Target, a tail assembly chaperone from Hyphomicrobiales (possibly a single domain of it): MSTFEFDGFDAYSLDENLENGQGVTIEYDDGRRFTIHRAGGANKRFGQLLSARMKPLARKIETGTLPDETANRILAEVYAATVIIGWEGITSKGQPVPFTAENVVAFLLAMPEVFTAIRQDANNLANFRREATEIAAKN

Starting nanobody: QVQLQESGGGLVQAGGSLRLSCAASGSKYLPDSMGWYRQAPGKQREFVAISGLRSTNYAGSVKGRFTISRDNAKNTVYLQMNSLEPEDTAVYYCNVKVLMFEYWGQGTQVTVSA

A model of the two together, with the target as the first chain:
């Protein structure tokens, strides 16, 4: 199989180290940051884990009977395991919350609109281009 | 679970404007994205516009003429279509993604007469 590096197409040129290595750090509130991988692309674990978690639920998905809360929890667990790789400034009652898979899931379930924003950013290809530097710091 | 209610289509002369609406109900979670696709007779469905929480994307053929916006309190997306051309004639379909699921509306006809 050929291993070419084709020229051009900069808007489509993604950085695998941003997608699945060091990640990108995005501020969601004053001083509150998450470091994330892409939900897809070079982050193969995301697709693999999500598929594995949804496979036994295929019947409920097909018939539309999977509860929203179950879907949200599964997605939160997949994100905590494969997309969210760090955080800064997350506190509870003034005390820092340690970065663990369980605590990330608890955060995502408690903060569903922040979770939606994280999902948008993890799926936004612009965040993972070789020249993605300052776009994700605002709004 | 999610139901989509589309409105705003119709017949308009070239150069005119229409505003499409699509309201999503039945989920307690904010949609990850809401947007519009269209299908002209004899053609494949094509992307028109999509709104995430803080981003928008448009097909090149509509950029500058169409504006997408969403009202998250009502889970409703709007498509303002200005400077309509006969080539914009199509059935317009609302597309909504919530969590890992994708939903489609029934479609609304837009007809632009020369």

Residues are numbered sequentially along each chain, without an antibody numbering scheme. The site is mostly helical, with a short loop at target G64–L66. In the starting design, the binder's CDR3 covers nonpolar target residues, including M54, I61, A71 and L75. CDR1 meets the acidic D68 and E69 and pairs with R119, while CDR2 lies along T116, A117 and Q120. All structures and binding changes described here are computed predictions, not experimental observations.

## Trial 1: L99→S

In CDR3, the binder's L99 rests against target A71, N72 and L75. Replacing it with serine brings a large predicted loss, and the starting design remains the running best. The variant cannot be placed reliably on the target. A small polar side chain probably leaves uncovered the surface that leucine buries.

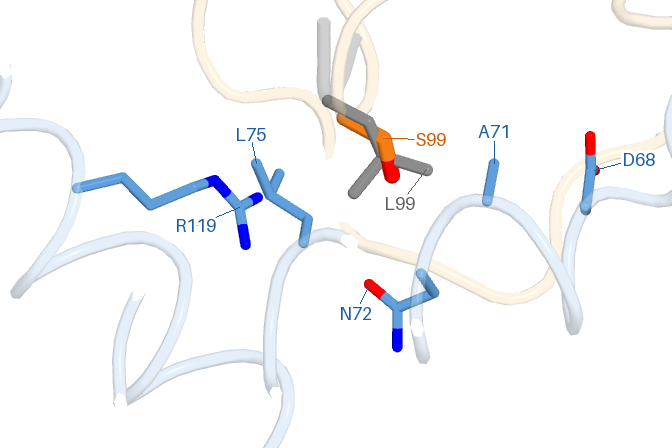
L99→S with target D68, A71, N72, L75 and R119; close-ups show the old side chain in gray, the new one in orange and target residues in blue. In every panel, a dashed line is a polar contact in that particular model; the description keeps to bonds found in a majority of the models.

## Trial 2: Y29→S

The CDR1 residue Y29 lies across target D68, N72 and P112. With serine here, the design is expected to be a weaker binder. Its position on the target is uncertain, but a likely cause is the removal of a broad ring that spans two parts of the site.

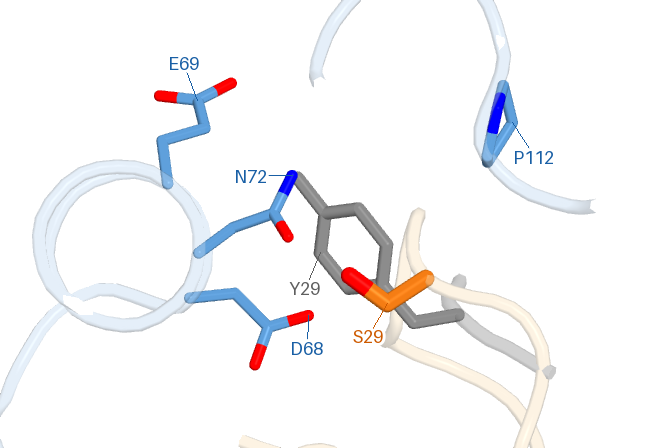
Y29→S with target D68, E69, N72 and P112.

## Trial 3: L99→R

Arginine replaces the leucine that contacts target A71, N72 and L75. The variant comes out far behind in the prediction, and no dependable binding mode emerges. A long, charged side chain is presumably a poor match for this partly nonpolar patch.

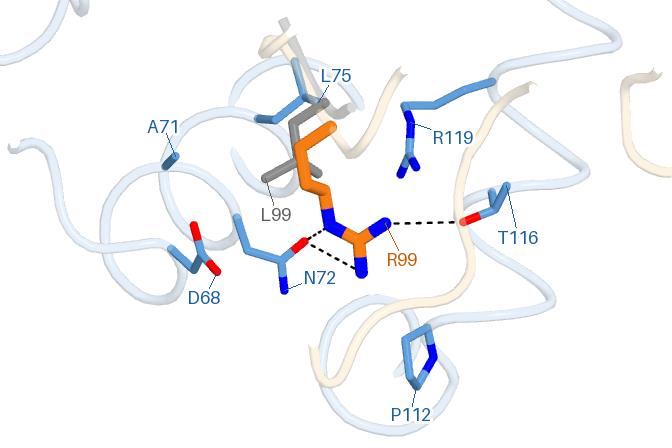
L99→R with target D68, A71, N72, L75, P112, T116 and R119.

## Trial 4: F101→W

F101, in CDR3, sits among target M54, I61, L66 and A71. Enlarging it to tryptophan gives a predicted loss. The model does not settle on a placement, so the new contacts are unknown. Both side chains are aromatic, which suggests that the larger double ring fits this hydrophobic cluster less well.

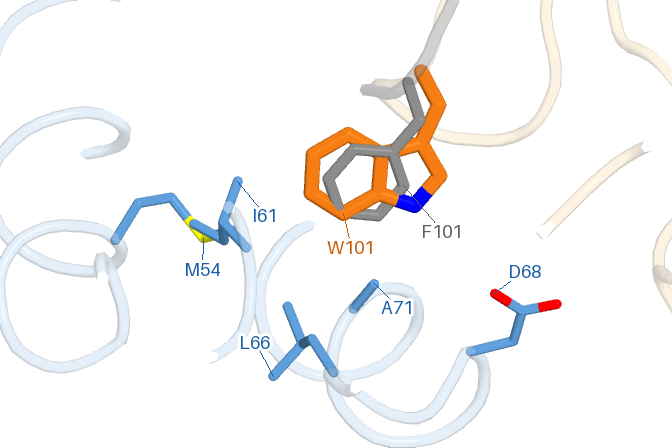
F101→W with target M54, I61, L66, D68 and A71.

## Trial 5: V98→H

V98, also in CDR3, makes no consistent contact with the target. The histidine variant is expected to be a stronger binder and becomes the running best. H98 forms a hydrogen bond to target D68, which valine's side chain cannot do. This bond plausibly outweighs two contacts that disappear: binder Q1's hydrogen bond to the target L66 backbone, and F101's contact with target A71.

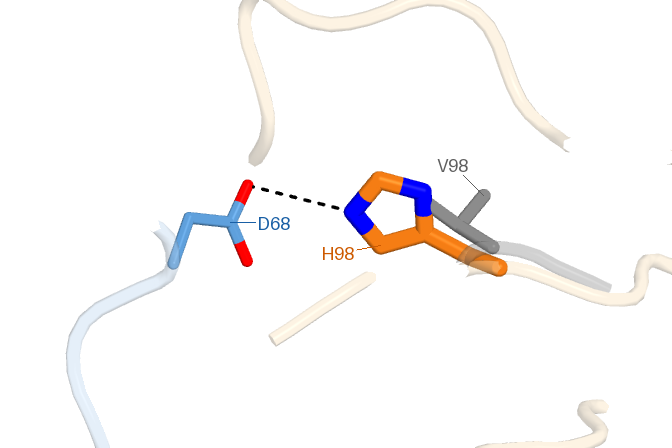
V98→H with target D68.

## Trial 6: L30→I

The CDR1 residue L30 only grazes target E113. Exchanging it for isoleucine leaves predicted binding about level, and the change is not kept. I30 is just as marginal a contact, so the branching of this side chain seems to matter little.

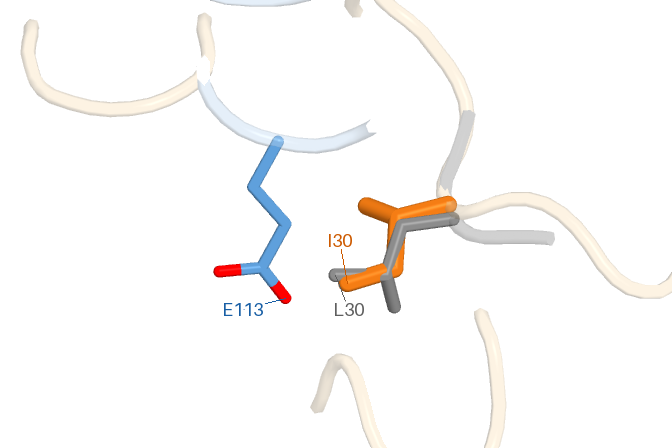
L30→I with target E113.

## Trial 7: L99→E

Glutamate takes the place of L99 against target A71, N72 and L75. A large predicted loss follows, with no trustworthy placement of the binder. Burying a carboxylate against nonpolar residues is costly, and the nearby target D68 may add repulsion.

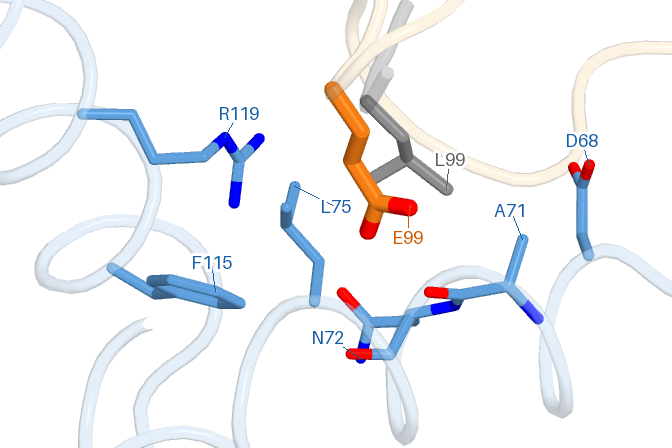
L99→E, laid onto the earlier design's pose, with target D68, A71, N72, L75, F115 and R119.

## Trial 8: G52→Q

G52, in CDR2, has no side chain and only brushes target Q120. The glutamine variant comes out ahead in the prediction and is carried forward with H98. Q52 now lies against target Q120, probably filling space that glycine leaves open.

CDR1 also gains contacts. The K28 backbone hydrogen-bonds to target D68, Y29 hydrogen-bonds to target N72, and L30 presses against target E113. Part of the benefit may therefore come from how the whole binder sits.

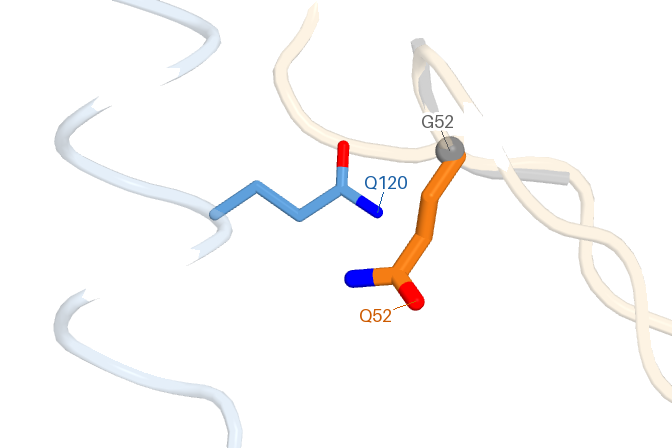
G52→Q with target Q120.

## Trial 9: S27→N

In CDR1, S27 forms a hydrogen bond to target D68. Asparagine here yields a predicted gain and joins Q52 and H98 in the running best. N27 itself hardly reaches D68, but its neighbors engage more closely: K28 leans against target D68, and Y29 adds a backbone hydrogen bond to D68 and a contact with target E69.

Y29's bond to target N72 and L30's contact with target E113 are lost. The gain seems to be indirect, arising from a shift of the loop toward the acidic pair.

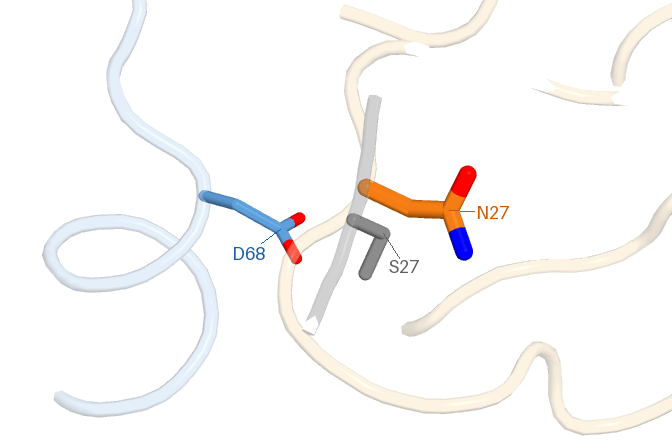
S27→N with target D68.

## Trial 10: N27→R

N27, in slight contact with target D68, is changed to arginine. This design is expected to be a much weaker binder. R27 also only skims D68 and forms no salt bridge despite its opposite charge. The contacts do not explain a loss of this size.

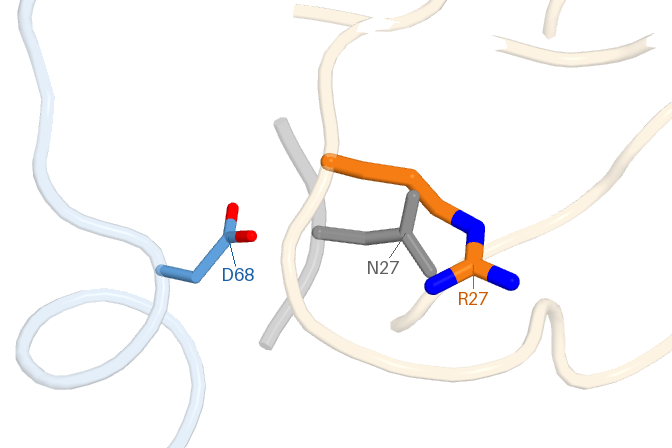
N27→R with target D68.

## Trial 11: H98→Q

H98 both hydrogen-bonds to target D68 and rests against it. With glutamine, the design falls far behind in the prediction. Q98 keeps a hydrogen bond but not the close packing. Y29's backbone bond to D68 and M100's contact with target I74 also disappear.

Binder R54 gains a backbone hydrogen bond to target Q120 and a salt bridge with target D121, apparently without compensating. Histidine's ring thus seems to contribute shape as well as a hydrogen bond.

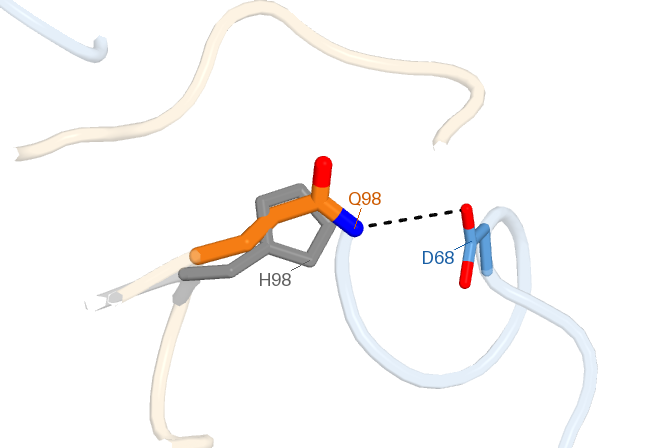
H98→Q with target D68.

## Trial 12: L53→Y

L53, in CDR2, covers target T116 and A117. Tyrosine makes no appreciable difference to the prediction, so leucine stays. Y53 keeps both contacts and adds a backbone hydrogen bond to target Q120, while binder S55 loses its bond to the same residue. The two effects may roughly cancel.

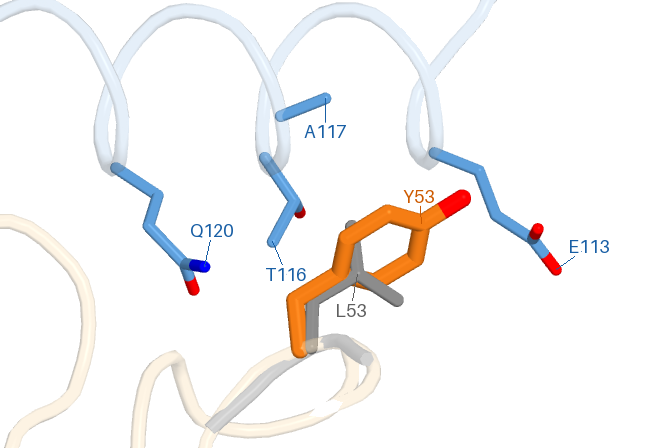
L53→Y with target E113, T116, A117 and Q120.

## Trial 13: L99→I

L99, against target A71, N72 and L75, is replaced by its isomer isoleucine. The result is a large predicted loss. I99 keeps all three contacts and adds target D68, and binder R54 pairs with target D121, but Y29 loses its backbone bond to D68.

Isoleucine branches closer to the backbone and may disturb the fit around D68. Hydrophobicity alone is apparently not enough at this position.

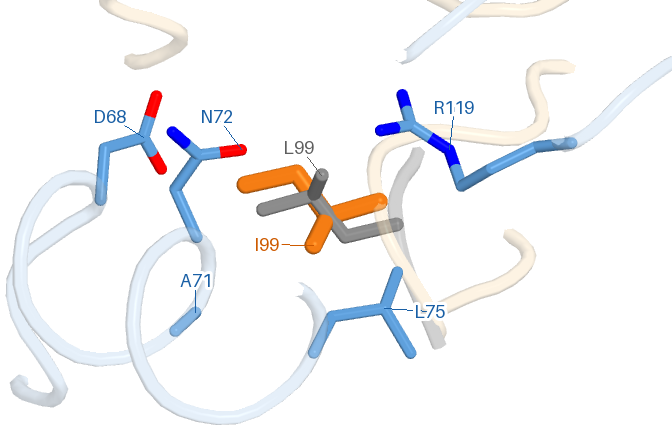
L99→I with target D68, A71, N72, L75 and R119.

## Trial 14: L53→F

Phenylalanine replaces the leucine lying over target T116 and A117. The variant comes out roughly even with the running best in the prediction and is not adopted. F53 keeps those contacts, reaches target E113 and bonds to target Q120 through its backbone, while S55 again loses its bond to Q120. There appears to be room for a ring, but little reward.

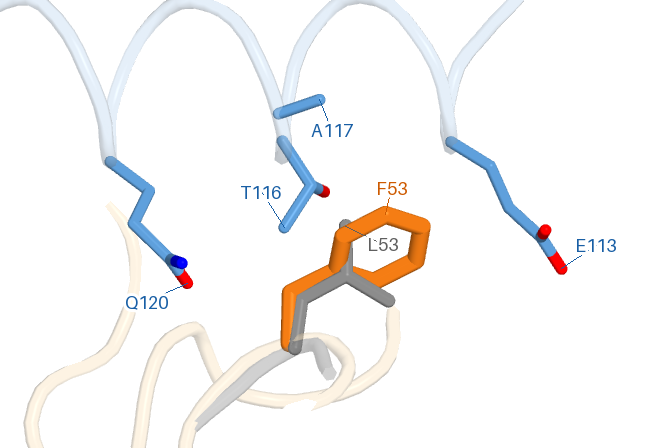
L53→F with target E113, T116, A117 and Q120.

## Trial 15: M100→Y

In the running best, the CDR3 residue M100 nestles among target L50, M54, A71, I74 and L75. The tyrosine variant is expected to be a far weaker binder. Y100 retains L50 and L75, reaches target F46 and hydrogen-bonds to target N123, but gives up M54, A71 and I74. Binder R54 again pairs with target D121. Flexible methionine probably follows the contours of this pocket in a way that a rigid ring cannot.

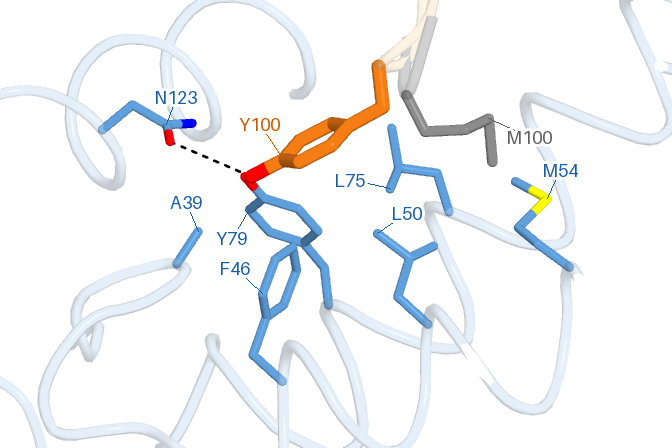
M100→Y with target A39, F46, L50, M54, L75, Y79 and N123.

## Trial 16: L53→I

L53, in contact with target T116 and A117, becomes isoleucine. Predicted binding is essentially unchanged, and the running best stands. I53 covers the same two residues, and binder R54 gains the salt bridge with target D121. This part of the site seems to accept nonpolar side chains of various shapes.

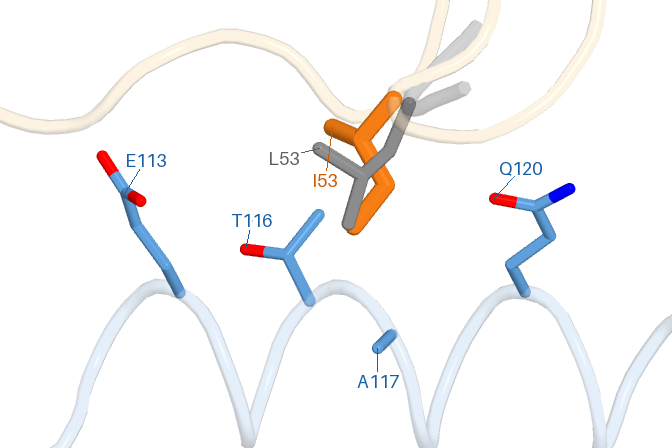
L53→I with target E113, T116, A117 and Q120.

## Trial 17: Y29→W

Y29 now lies against target D68, E69 and N72, with its backbone bonded to D68. Tryptophan puts the design far behind in the prediction, and the binder's placement becomes uncertain. Since serine also gives a predicted loss, the position probably needs a side chain close to tyrosine in size and shape.

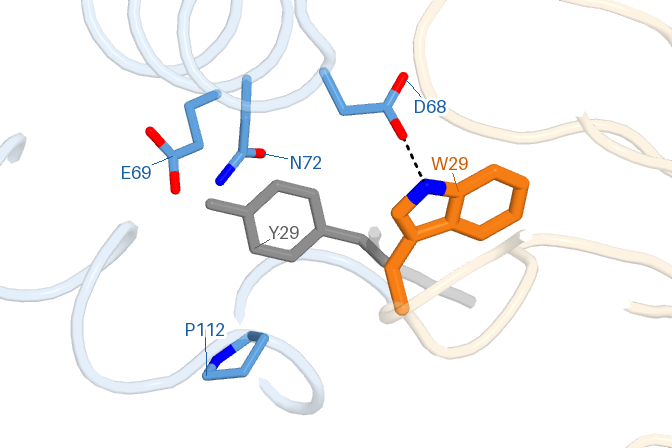
Y29→W with target D68, E69, N72 and P112.

## Trial 18: L99→R

Arginine is tried again in place of L99, which still contacts target A71, N72 and L75, now in a design carrying N27, Q52 and H98. The predicted loss is large. R99 forms a salt bridge with target D68 and keeps A71 and N72, but leaves L75 and comes close to the like-charged target R119.

Binder L53 gains a contact with target E113, whereas K28 loses its contacts with target D68 and its salt bridge with target E69. The new ion pair probably costs more than it provides.

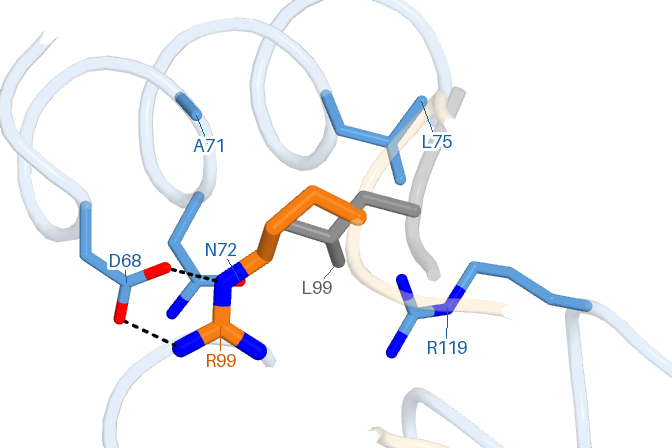
L99→R with target D68, A71, N72, L75 and R119.

The best design overall is that of trial 9, which combines S27→N, G52→Q and V98→H. It is expected to be a much stronger binder than the starting nanobody, and its interface is modelled with confidence.

Final sequence: QVQLQESGGGLVQAGGSLRLSCAASGNKYLPDSMGWYRQAPGKQREFVAISQLRSTNYAGSVKGRFTISRDNAKNTVYLQMNSLEPEDTAVYYCNVKHLMFEYWGQGTQVTVSA

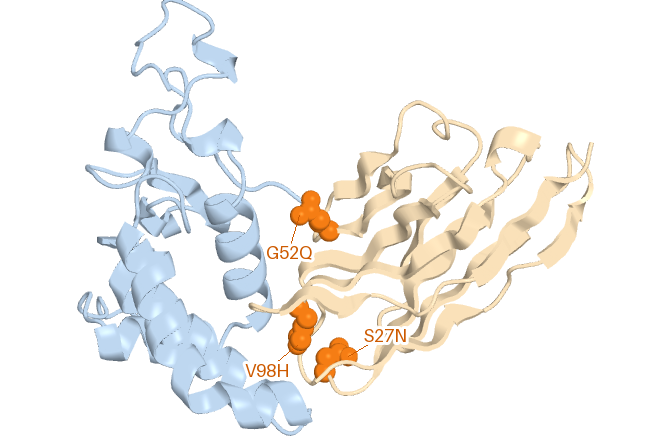
The whole final complex, with the target in pale blue, the binder in pale orange and side chains that differ from the start as orange spheres.

Against this target, the predictions favor a closely fitted hydrophobic CDR3. Binder L99 covers target A71, N72 and L75, M100 fills the pocket around target L50, M54 and I74, and F101 meets target M54, I61 and L66. They disfavor small polar, charged or β-branched replacements at 99, tyrosine at 100 and tryptophan at 101.

Around target D68 and E69, the predictions favor hydrogen bonding combined with close packing, supplied by binder H98, K28 and Y29, with asparagine at 27 alongside. Glutamine at 98 and serine or tryptophan at 29 are best avoided. Adding arginine near the acidic pair, at 27 or 99, also gives large predicted losses.

On the other side of the site, glutamine is preferred to glycine at binder position 52, against target Q120. Binder S55 hydrogen-bonds to Q120 and D32 pairs with target R119, though neither position is varied here. There is more freedom at 30, where leucine and isoleucine are about equivalent, and at 53, where leucine, isoleucine, phenylalanine and tyrosine all give similar predicted binding.